The binder covered a patch on a C40 family peptidase from a Candidatus Fermentithermobacillaceae bacterium, where a short helical segment, a strand and neighbouring loops presented valine and leucine side chains. Glutamates bordered this nonpolar centre on one side and arginines on another. All structures and binding outcomes described here were computed, and none was measured.

The target sequence was: MKYEDFVGIPFRFGGRDKSGIDCLGLVCAYQRHRGFYIPDRDGLPMERDRQPDYMERAIKTLSKYCVQVEEVEPGDIILMRLPGGYTHIGVMVDESNMLHVLKNRPSGVEPVLKYGRRVVAVFRPITPLRHRNRLA

The starting design, a 67-residue minibinder, was: MNFSRFFKNFFRRLRRFVRLFLSIFKPKYEKFYEKNGGKDGPSSEREFMREMLREFARALREFLREE

In silico complex, binder last:
Amino acid sequence: MKYEDFVGIPFRFGGRDKSGIDCLGLVCAYQRHRGFYIPDRDGLPMERDRQPDYMERAIKTLSKYCVQVEEVEPGDIILMRLPGGYTHIGVMVDESNMLHVLKNRPSGVEPVLKYGRRVVAVFRPITPLRHRNRLA
Amino acid sequence: MNFSRFFKNFFRRLRRFVRLFLSIFKPKYEKFYEKNGGKDGPSSEREFMREMLREFARALREFLREE
């Protein structure tokens, strides 16, 4: 699995390419690389002042394109709630490590257990991409 | 805050944390077993288990830390 192409991308709210990407953009681009569809085009970047209903929308959307699971596997989406009520997501790239991007630092891989108390749910993609798209 | 609600939320989160750890530990153990081929290696197995326990203790400490 070629996750190295997704490391080192700067953070940008609403970003969808290698010049800057947000947590949703990164996860969706990685899933496209894996051959799975997750919508990344709702036009709403992840910003603090817009988050009161974003967790519910994230769960609703992910439940449409994924199954919720209780144990992690490579490729699974990790849904989290960060301090301040932020909705955050990452994606498992191996048995123990998560690819994600946080504000003010580039995308990277960290042990998912570092964020263990933040995890709300785990989703396993099940919706095949009809035509594989490239990261723009 | 209701103590019953606090404990229900705590145990739900704890269960999720434990399941997360076990889902990570299981494939690490399988990889360890494959490399050792079922050979007797008590010092090697003891070292593997010590490292896993250290990792669990660190993760649990982070889980219990208040924000």

The binder's first helix laid L20, F21 and I24 against target L113 and its neighbours, while R19 and K31 formed salt bridges with target E70 and E95, respectively. Its second helix and tail reached target L113, R117 and R118. Each trial mutated the best design so far, termed the reference, and was compared with it.

In trial 1, when the binder carried F17K and A59W, its predicted affinity fell. F17, in the first helix, had grazed target L113 and G116, and A59, in the second, had rested against L113. The variant could not be placed reliably. Either a charge beside this nonpolar patch or a bulky indole in place of a methyl group may have been responsible.

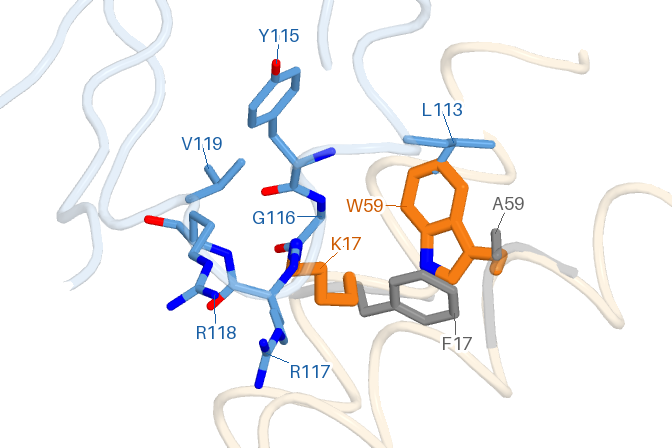
F17K and A59W are overlaid on the earlier design's pose near target L113 and G116, with old side chains in gray, new ones in orange and target residues in blue. The close-ups each come from a single predicted structure, whose polar contacts are dashed; only those that persist from model to model count as bonds in the text.

Once R16H and L20F were made in trial 2, the modelled interaction was severely undermined. In the first helix, R16 had hydrogen-bonded to the backbone of target V119 and V120, and L20 had nestled against target V72 and L113. No dependable complex emerged. Histidine may have lacked reach, or phenylalanine may have been too broad for the leucine's space.

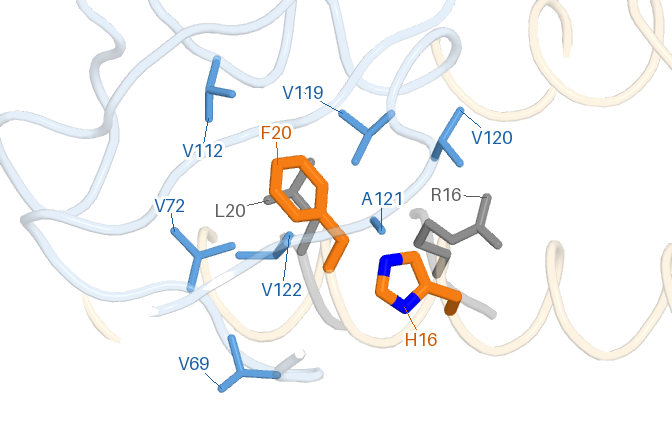
R16H and L20F are shown near target V72, V119 and V120.

The R16K and L20I mutations of trial 3 largely spared predicted affinity, and the reference was retained. K16 still lay against target V119 and V120 but hydrogen-bonded only to V120. I20 kept target V72 and exchanged L113 for V119, while binder E66 gained contact with target R117. A flexible cation and a leucine isomer apparently preserved enough of the original chemistry.

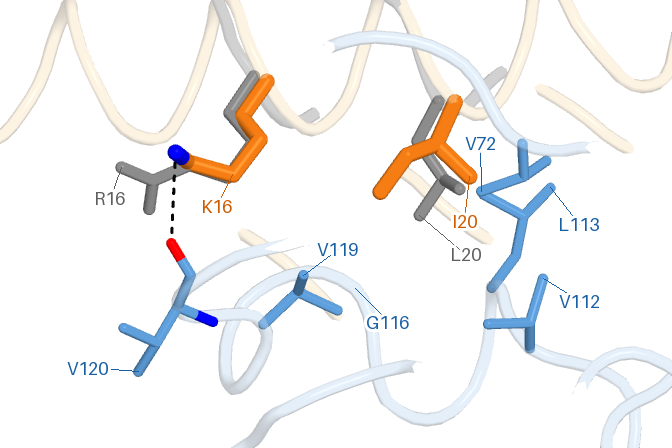
R16K and L20I are shown with target V72, L113, V119 and V120.

Binding after K31L and F63H, in trial 4, was predicted to be much weaker. K31, in the first helix, had paired with target E95, and F63, in the second, had leaned on target R117. The new contacts were uncertain, but leucine cannot form a salt bridge, and histidine offers arginine a smaller, more polar ring. Either change could have contributed.

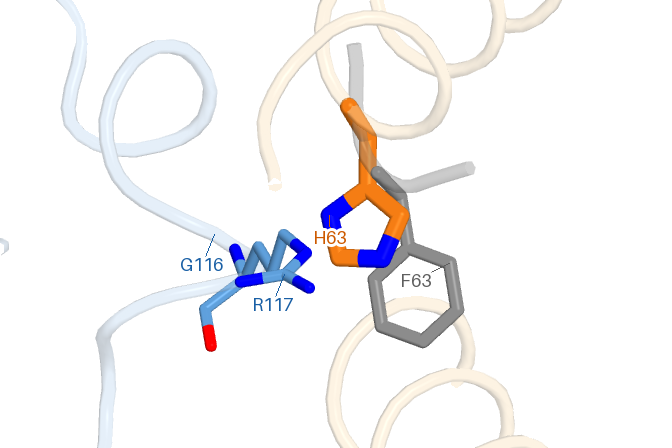
F63H is shown beside target G116 and R117.

In the modelled complex of trial 5, the I24L and R65M variant bound less favorably than the reference. I24 had fitted among target E95, S96, V112 and L113, whereas R65, ending the second helix, had hydrogen-bonded through its backbone to target R117. The variant's position was unresolved. Since methionine retains that backbone, altered branching at position 24 was a plausible, though unisolated, cause.

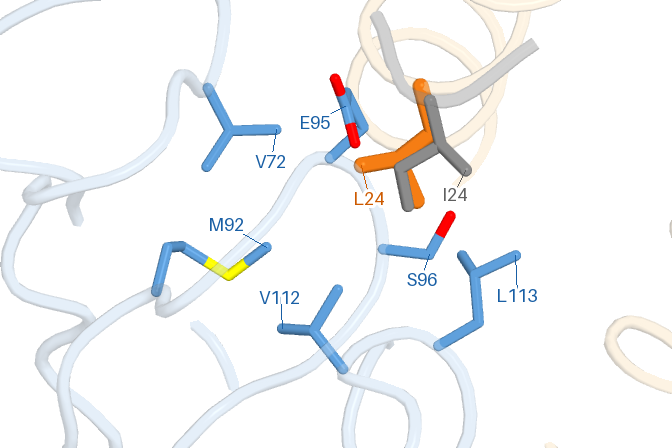
I24L is shown among target E95, S96, V112 and L113.

When the binder carried L20V and I24N in trial 6, its predicted affinity fell sharply. These residues, one helical turn apart, had together covered target V72, V112 and L113. No reliable arrangement was found. Shortening one and making the other polar probably left the hydrophobic centre poorly covered.

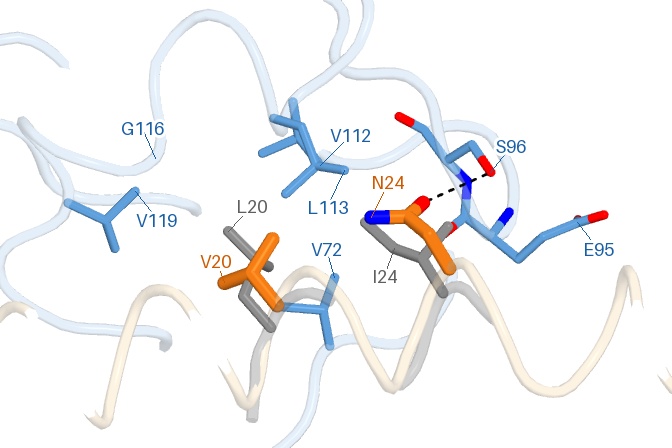
L20V and I24N are shown near target V72, V112 and L113.

Once R15A, R16I and D40V were made in trial 7, the computed interaction was roughly preserved, and the reference stood. Neither helix position 15 nor loop position 40 touched the target consistently, before or after. I16 lost the arginine's hydrogen bonds but stayed against target V119, and binder S23 gained packing with target V72. Those hydrogen bonds therefore seemed dispensable.

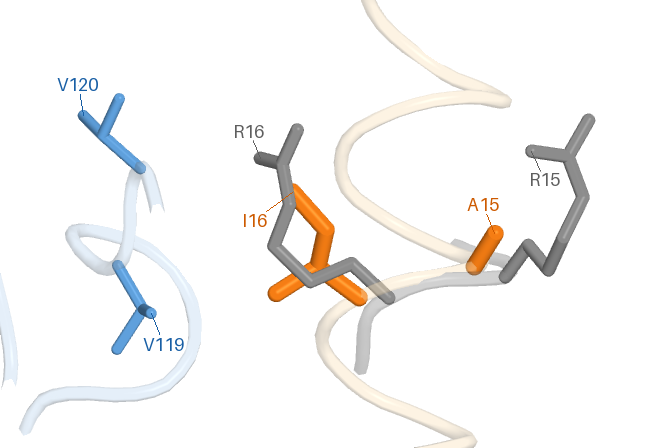
R15A and R16I are shown with target V119 and V120.

The F63L and E67Q mutations of trial 8 compromised predicted affinity. F63 had contacted target R117, while the terminal E67 had touched target P83 and formed a salt bridge with R118. The variant had no well-defined placement. Removing both an aromatic ring and a negative charge presumably left less to attract the two arginines.

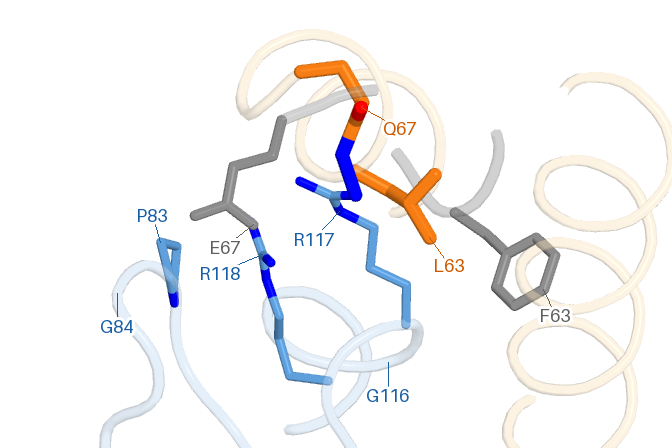
F63L and E67Q are shown near target P83, R117 and R118.

Binding after K28Y and E62R, in trial 9, was computed to be weaker. K28, in the first helix, had only brushed target S96, as E62, in the second, had brushed target R117. These marginal contacts did not explain the loss, and the variant yielded no trustworthy geometry.

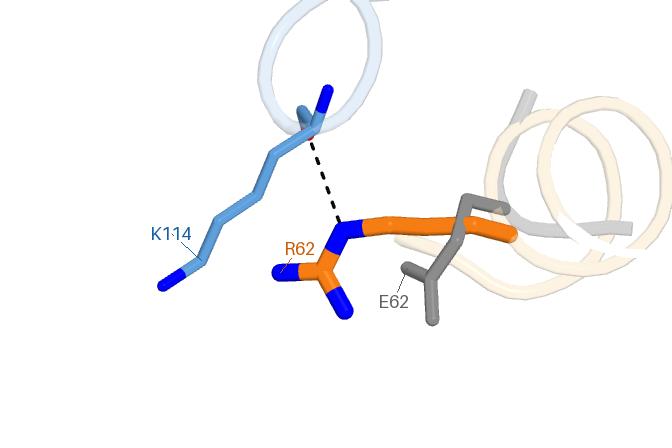
E62R is shown with target K114.

In the trial 10 prediction, the F21I, K28R and E62N variant bound less favorably than the reference. F21 had pressed against target L113, whereas the other two residues had been peripheral. Reduced nonpolar coverage at position 21 was one possible cause, although the new contacts could not be established.

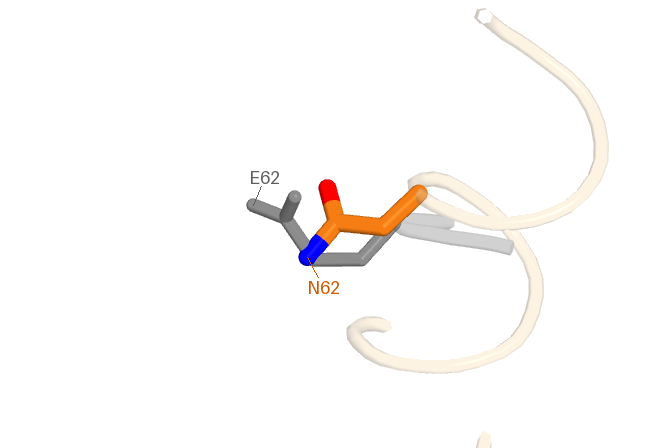
E62N is shown with no target residue close enough to be drawn.

When the binder carried R65A and E67A in trial 11, its expected affinity fell. Alanine could in principle keep the backbone hydrogen bond from position 65 to target R117, but not the salt bridge from position 67 to target R118. The tail may thus have lost an anchor, though the bound arrangement was uncertain.

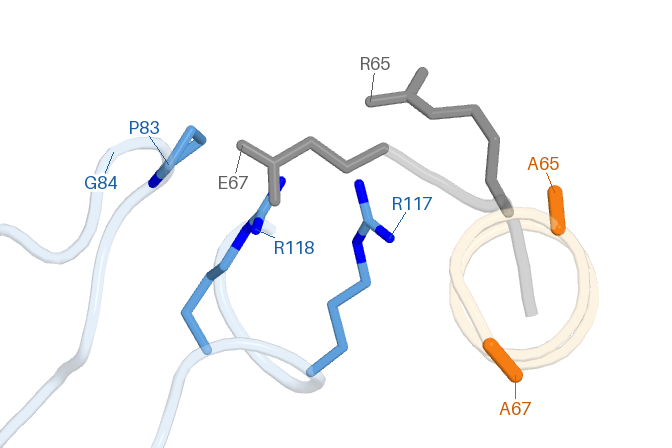
R65A and E67A are overlaid on the earlier design's pose near target P83, R117 and R118.

Once I24Q, F63M and E67Q were made in trial 12, the predicted interaction was greatly undermined. The mutations put an amide where isoleucine had met target V112 and L113, removed the ring beside target R117 and neutralized the partner of target R118. Without a reliable complex, their shares of the loss remained unknown.

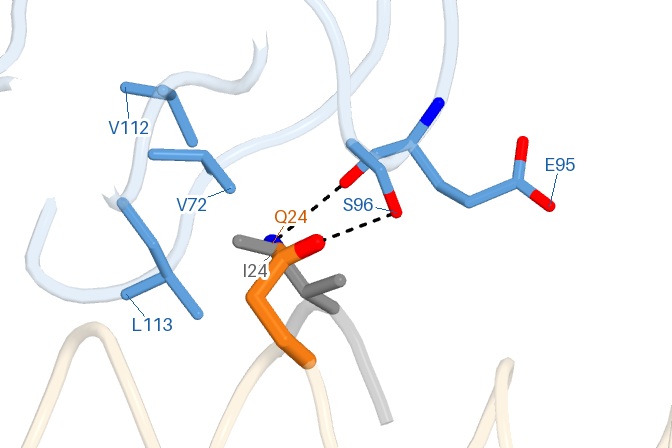
I24Q is shown among target S96, V112 and L113.

The R16A, F17V and E66N mutations of trial 13 compromised computed affinity. R16 had lain along target V119 and V120, while F17 had skimmed target L113 and G116, and E66 target R117. The variant's contacts were undetermined, but shrinking two adjacent side chains may have removed useful packing surface.

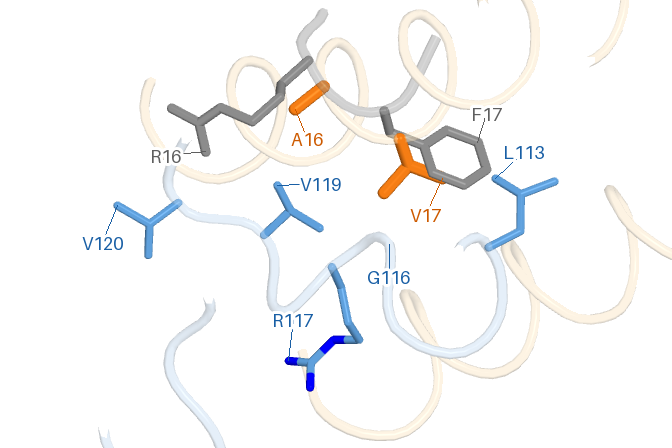
R16A and F17V are shown near target L113, G116, V119 and V120.

Binding after F17N and E67W, in trial 14, was predicted to be weaker. Asparagine introduced polarity near target L113, and tryptophan could not reproduce the salt bridge to target R118. No convincing placement was obtained. Every replacement of F17 had accompanied a loss, although always alongside other mutations.

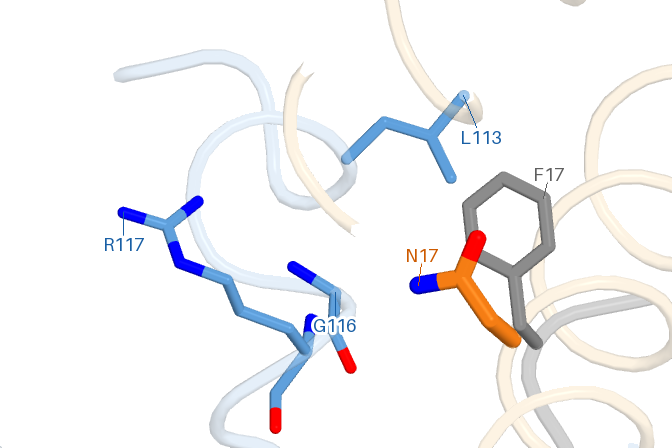
F17N is shown with target L113, G116 and R117.

In the modelled complex of trial 15, the R13S and E62R variant bound more favorably than the reference and replaced it. Position 13, in the first helix, went from no consistent contact to grazing target R117. Position 62 left R117 and settled against target K114, while binder E66 gained packing with target R117 and R118 and a salt bridge to R118. Removing a positive charge near these arginines may have helped the tail engage them. Because E62R had accompanied a loss in trial 9, it could not be assumed beneficial alone.

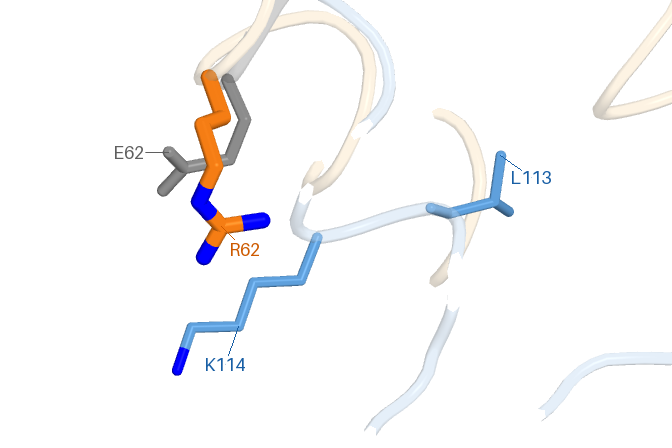
E62R is shown beside target L113 and K114.

When the binder also carried P27L and E66D in trial 16, its predicted affinity rose substantially, and both mutations were kept. L27 contacted target E95, as proline had. D66 retained the packing against target R117 and R118 and the R118 salt bridge, but lost a backbone hydrogen bond to R117. The contacts alone did not explain the gain. Replacing proline may have stabilized the first helix, and the shorter aspartate may have formed its salt bridge at a lower entropic cost.

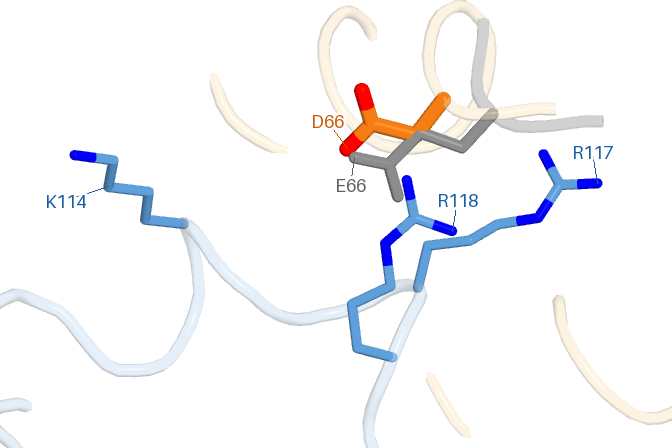
E66D is shown with target K114, R117 and R118.

Once R16I, G41S and E67A were made in trial 17, the modelled interaction was strengthened, and all three were adopted. R16 had contacted and hydrogen-bonded to target V120; I16 gave up that bond but covered both V119 and V120, suitable partners for an aliphatic side chain. Loop position 41 still made no consistent contact. Position 67 exchanged packing against target R117 for a hydrogen bond from its backbone to R118. Unlike in trial 11, binder D66 already paired with R118, which may have made the terminal glutamate expendable.

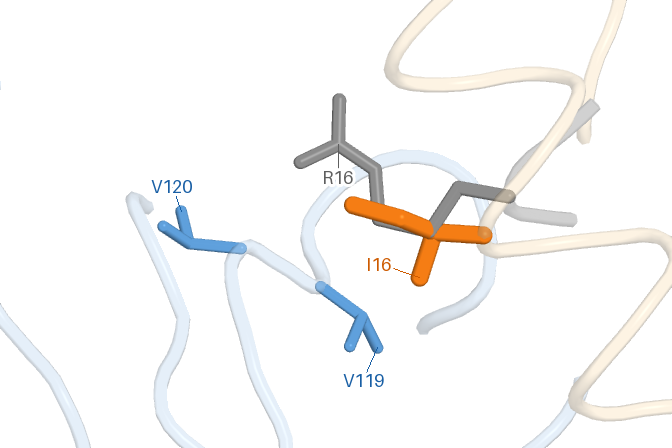
R16I is shown beside target V119 and V120.

The best design overall combined R13S, R16I, P27L, G41S, E62R, E66D and E67A. It had a confidently modelled interface and was predicted to bind far more favorably than the starting design.

Its sequence was: MNFSRFFKNFFRSLRIFVRLFLSIFKLKYEKFYEKNGGKDSPSSEREFMREMLREFARALRRFLRDA

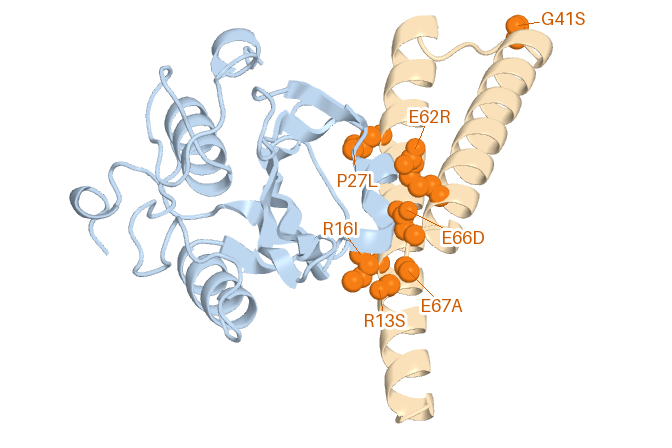
The whole final complex is shown with the target in pale blue, the binder in pale orange and side chains that differ from the start as orange spheres.

Overall, the predictions favored a binder with a nonpolar centre and charged edges. The centre comprised aliphatic side chains at positions 20 and 24, phenylalanines at 17 and 21 and a small residue at 59, gathered around target L113. Position 16 accommodated arginine, lysine or isoleucine, suggesting that packing against target V119 and V120 mattered more than hydrogen bonding. At the acidic edge, binder R19, K26 and K31 paired with target E70, E71 and E95, and S23 hydrogen-bonded to the backbone of target V72. At the basic edge, the models favored phenylalanine at 63 against target R117 and an acidic tail residue for target R118, with the largest gain coming from D66 together with L27. The changes to avoid, all inferred from combined mutations, were polar residues at 17 or 24, aromatic bulk at 20 or 59, replacement of F21, K31 or F63, and leaving target R118 without an acidic partner.